The nanobody covered a mostly helical surface of a bacterial stress responsive alpha-beta barrel domain-containing protein, where small hydrophobic side chains lay beside polar and charged ones.

Target sequence: MIKHIVFFKLKEPTAENIERTVQVLRDMEGKIPMLRSIEAGADVIRSERSYDLALIVEVDSLEDLQAYAVHPVHQEVIRYINTVKDHTLSVDFEV

Starting nanobody: QVQLVESGGGMVQPGGSLRLSCAASGFTFSLYPMSWVRRAPGKGPEWVSYILNDGSLILYADSVKGRFTISRDNAKNTLYLQMNSLKPEDTALYYCAREDVFTGDPDYWGQGTQVTVSS

All structures and binding effects described here were computed from modelled interfaces, and none was measured. Residues are numbered sequentially along each chain, without an antibody numbering scheme.

In the starting model, the binder's CDR2 lay along target residues P72, Q75, E76 and R79, with its Y50 hydrogen bonded to Q75. Framework residue W47 also met R79. In CDR3, F102 rested against the target's H4, L65 and A69, the backbone bonded to Q75, N82 and K85, and D105 formed a salt bridge with K85. Each step made one edit to the best nanobody so far, called the parent, and was compared with it.

The first step, E99Y, replaced a CDR3 glutamate that only grazed the target's R79. Computed binding went down sharply. The variant could not be placed reliably on the target. The glutamate may have offered a useful charge near the arginine or supported the shape of its own loop.

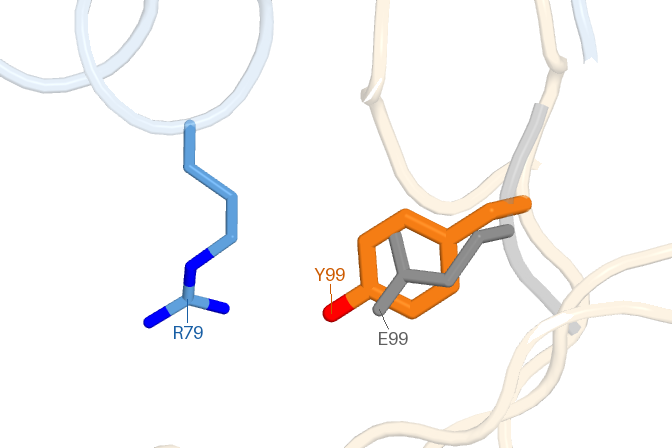
E99Y is shown near target R79, with the old side chain in gray, the new one in orange and the target in blue. Dashes in these pictures mark polar contacts in a single prediction; only those that persist from model to model count as bonds in the text.

T103L changed a CDR3 threonine whose backbone formed hydrogen bonds with target N82 and K85. The calculation strongly disfavored it and gave no dependable pose. Threonine branches at its beta carbon and leucine does not, so the edit may have loosened the backbone conformation behind those bonds.

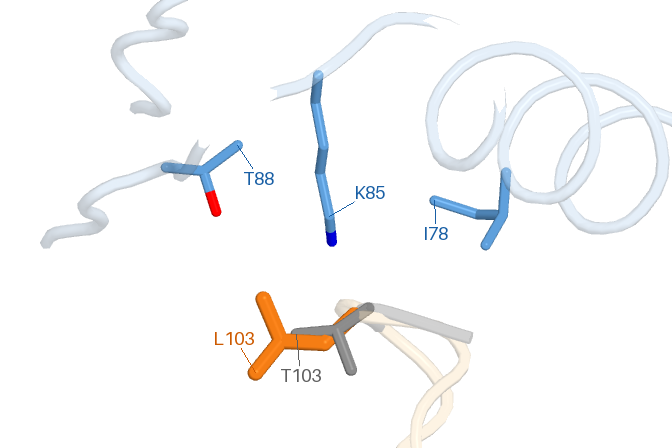
T103L is shown with target I78, K85 and T88.

In CDR2, L57K put lysine in place of a leucine lying against target E76. This variant was predicted to bind more weakly, and its position was uncertain. Although lysine could in principle pair with the glutamate, nonpolar contact with that side chain's carbon stem was perhaps worth more.

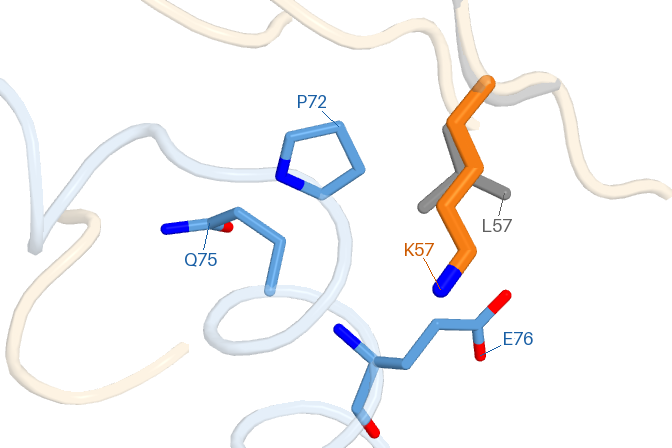
L57K is laid onto the parent's pose beside target P72, Q75 and E76.

L52V shortened a CDR2 leucine that rested on target P72 and Q75. It came out behind in the prediction. No clear arrangement emerged, but valine plausibly lacked the reach to cover the proline ring.

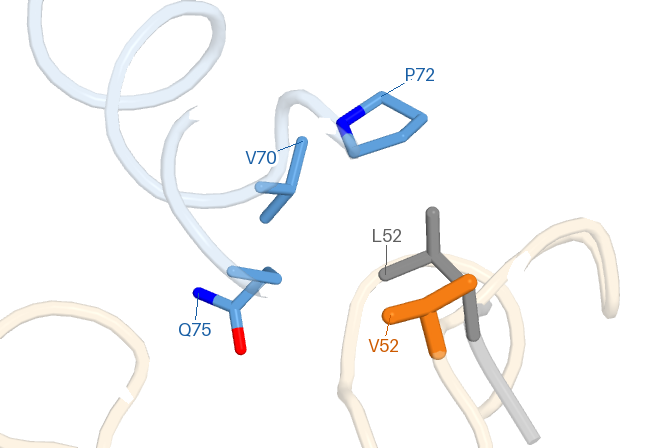
L52V is shown with target V70, P72 and Q75.

V101L enlarged a CDR3 valine that touched target A69 and V70 and bonded through its backbone to Q75. Computed binding was essentially unchanged, and the parent was kept. Leucine made the same contacts, suggesting that extra bulk had little to add on this patch.

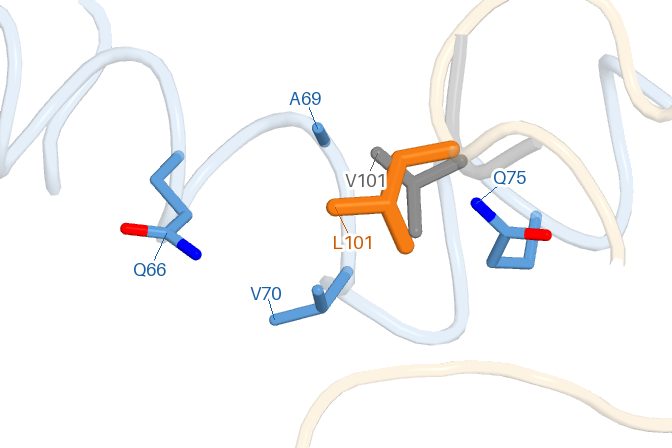
V101L is shown with target Q66, A69, V70 and Q75.

T103F placed an aromatic ring where the binder's backbone bonded to target N82 and K85. Predicted binding fell steeply, and the modelling did not settle on a complex. Like leucine, phenylalanine is larger than threonine and lacks both its hydroxyl and its beta branch, any of which could have mattered.

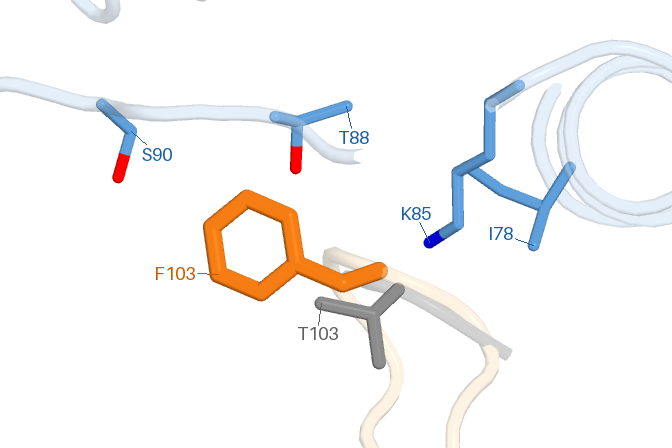
T103F is shown with target I78, K85, T88 and S90.

The next step, S56L, replaced a CDR2 serine in marginal contact with target P72. The calculation disfavored the edit. With no trustworthy pose, contacts could not explain the loss, though a small polar residue may have suited this part of the loop.

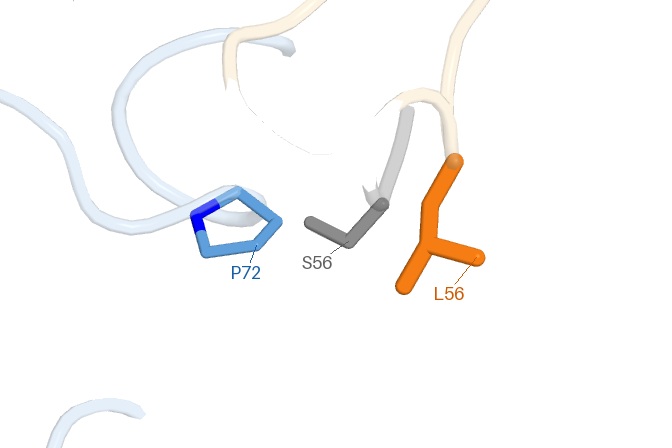
S56L is shown beside target P72.

G104K added a long, charged side chain to a CDR3 glycine whose backbone bonded to target N82. The variant came out far behind in the prediction and had no well-defined placement. Lysine may have crowded the target helix or resisted a backbone bend that glycine adopts easily.

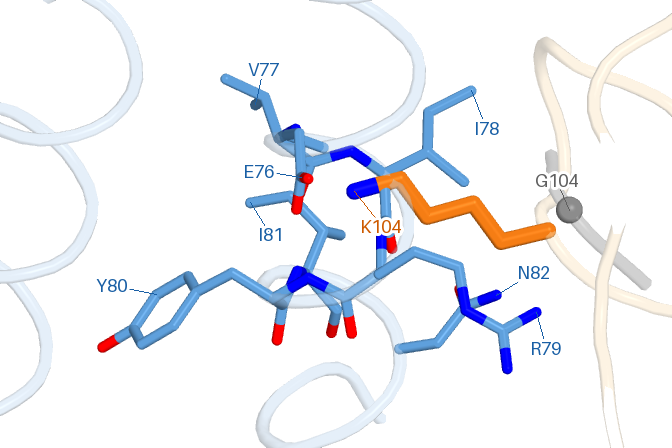
G104K is laid onto the parent's pose beside target residues E76 through N82.

V101P introduced proline at the valine that met target A69, V70 and Q75. Computed binding went up greatly, and this variant became the parent. Proline kept the nonpolar contacts and the backbone bond to Q75. Elsewhere, the backbone of L31 in CDR1 gained a hydrogen bond to target Q66, while binder T103 and D105 both lost their links to target K85. Since valine, leucine and proline had the same partners, the gain probably arose from the ring holding CDR3 in a suitable shape, perhaps helped by the new CDR1 bond.

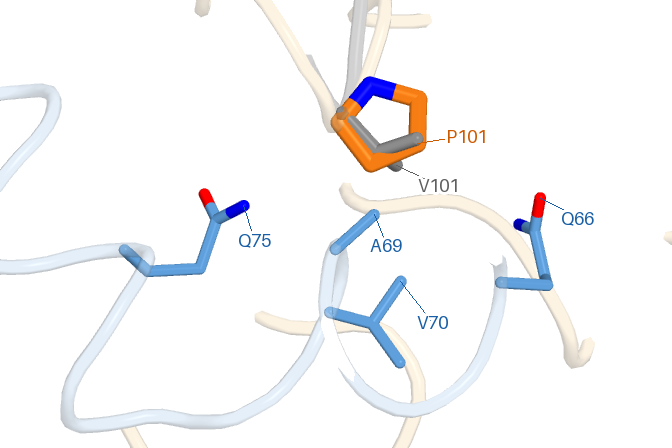
V101P is shown with target Q66, A69, V70 and Q75.

On the parent carrying P101, G104R replaced a glycine that now only brushed target I78 and N82. It was predicted to bind much more weakly, with no reliable pose. As with lysine, limited room or backbone strain was a likely cause, and repulsion from target R79 may have added to it.

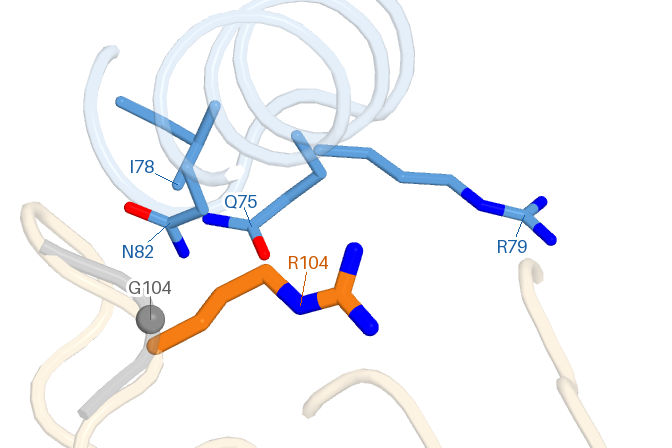
G104R is shown with target Q75, I78, R79 and N82.

E99G removed the binder side chain that lightly touched target R79. The calculation disfavored it by a wide margin. Glycine made no consistent target contact, although binder D105 regained its salt bridge with K85. With both a large ring and no side chain faring poorly, the glutamate itself appeared to matter, through charge or loop support.

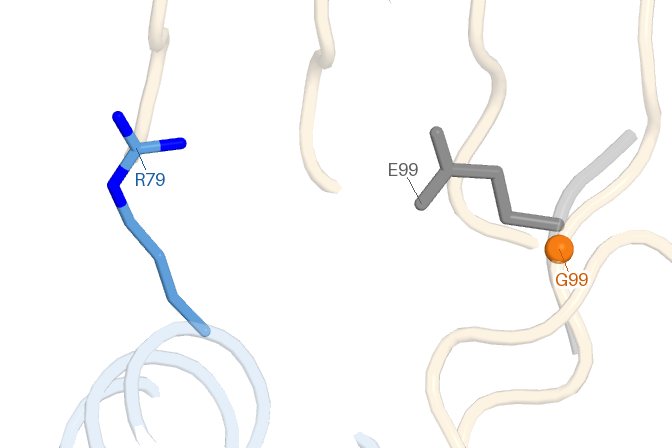
E99G is shown near target R79.

L59Y exchanged a CDR2 leucine lying against target R79 for tyrosine. The variant was predicted to bind more tightly and became the parent, now carrying P101 and Y59. Tyrosine met the same arginine, and its flat ring probably gave that side chain a broader surface, possibly with a cation-pi attraction.

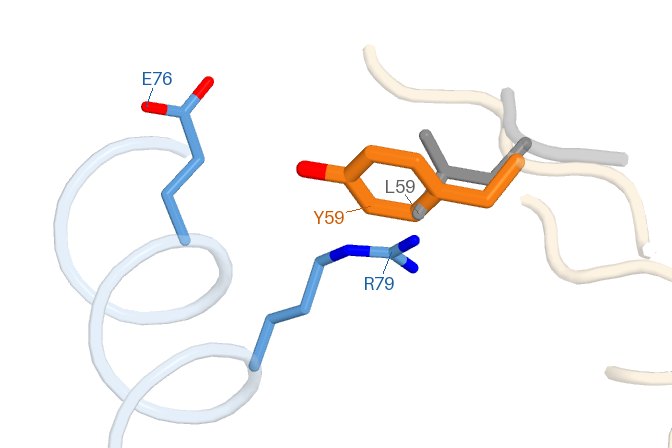
L59Y is shown with target E76 and R79.

T103I altered the CDR3 threonine, whose backbone in this parent bonded to target N82. Computed binding went down. Isoleucine nevertheless made backbone bonds to both N82 and K85, and binder G104 regained its bond to N82, so the contacts did not explain the decline. The loss was milder than with leucine or phenylalanine, albeit on a different parent. This suggested that beta branching helped, but that threonine's hydroxyl or small size also counted.

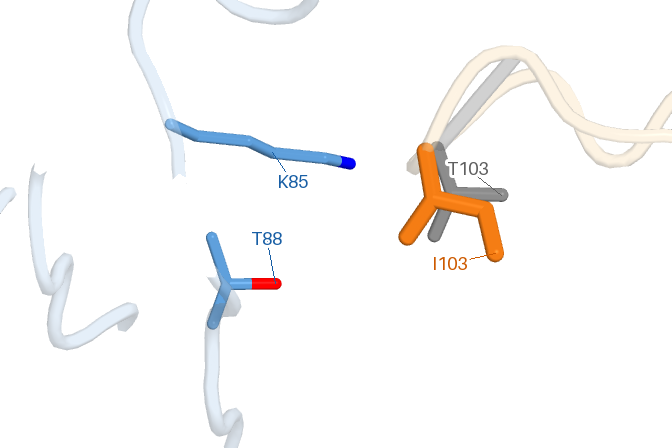
T103I is shown with target K85 and T88.

G104F set an uncharged ring at the glycine bordering target I78 and N82. The prediction put it far behind the parent and left its placement unresolved. Positive charge alone therefore seemed unlikely to explain the results at this position, whereas bulk or the loss of glycine's flexibility fitted all three replacements.

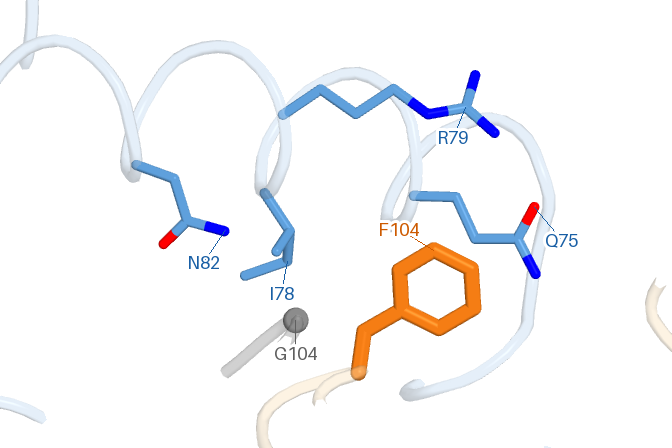
G104F is shown with target Q75, I78, R79 and N82.

Y59F took the hydroxyl off the binder tyrosine resting on target R79. The two designs came out about level in the prediction, and tyrosine was retained. Phenylalanine kept the arginine contact, which pointed to the ring as the source of the advantage over leucine.

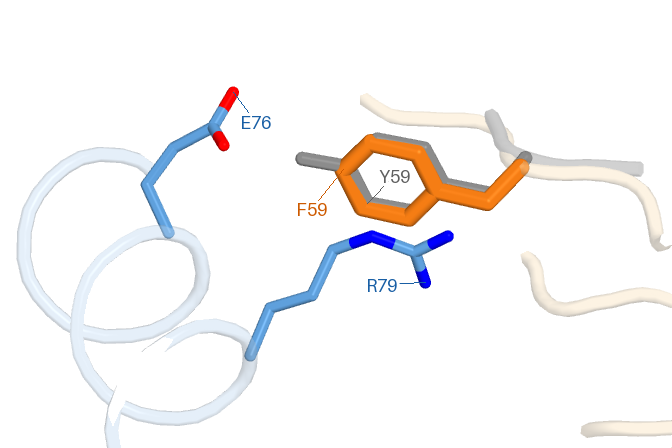
Y59F is shown with target E76 and R79.

N53E replaced a CDR2 asparagine that lay against target V70. Computed binding dropped markedly, and no convincing complex was obtained. A longer, charged side chain would probably have paid heavily for shedding water beside the nonpolar valine.

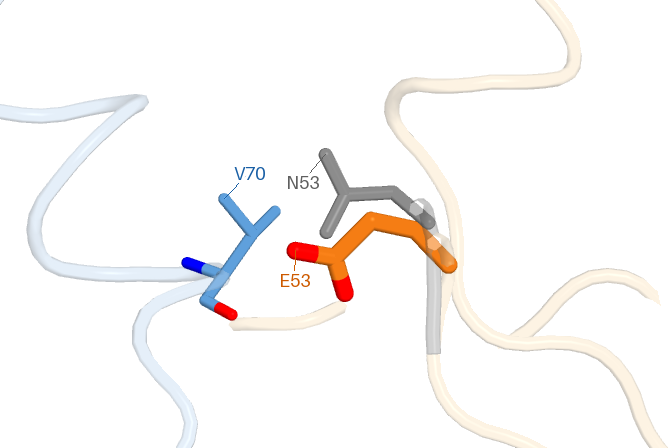
N53E is shown beside target V70.

The best design in the series carried V101P and L59Y. It had a confidently modelled interface and was predicted to bind far more tightly than the starting nanobody.

Final nanobody: QVQLVESGGGMVQPGGSLRLSCAASGFTFSLYPMSWVRRAPGKGPEWVSYILNDGSLIYYADSVKGRFTISRDNAKNTLYLQMNSLKPEDTALYYCAREDPFTGDPDYWGQGTQVTVSS

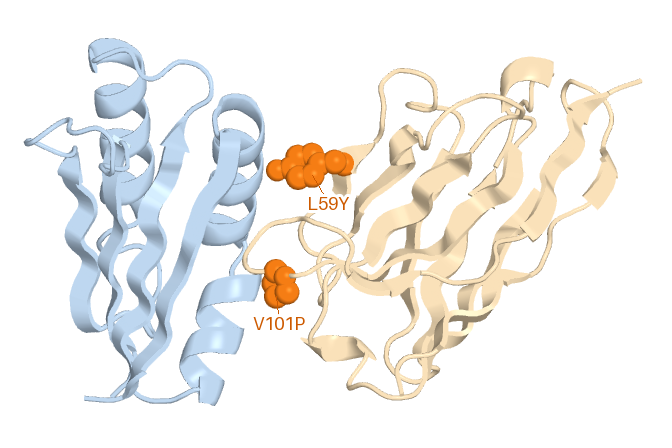
The whole final complex is shown with the target in pale blue, the binder in pale orange and the side chains that differ from the start as orange spheres.

Overall, the predictions favored a binder that fitted CDR3 closely to the target helices. They preferred proline at position 101 over target A69 and V70, followed by threonine at 103 with its backbone bonded to N82, and glycine at 104. Glutamate was favored at 99 despite its faint contact. In CDR2 they favored an aromatic ring at 59 against target R79, leucine at 52 over V70, P72 and Q75, leucine at 57 against E76, neutral asparagine at 53 beside V70, and a small serine at 56. Binder F102, Y50 and the L31 backbone also carried the modelled interface, although no edit tested them.

The changes to avoid, by the same calculations, were larger side chains at binder positions 56, 103 and 104, a shorter one at 52, an acid at 53, a base at 57, and loss of the glutamate at 99. Links to target K85 appeared dispensable, and predicted binding seemed to depend more on loop shape and close side-chain fit than on additional polar bonds.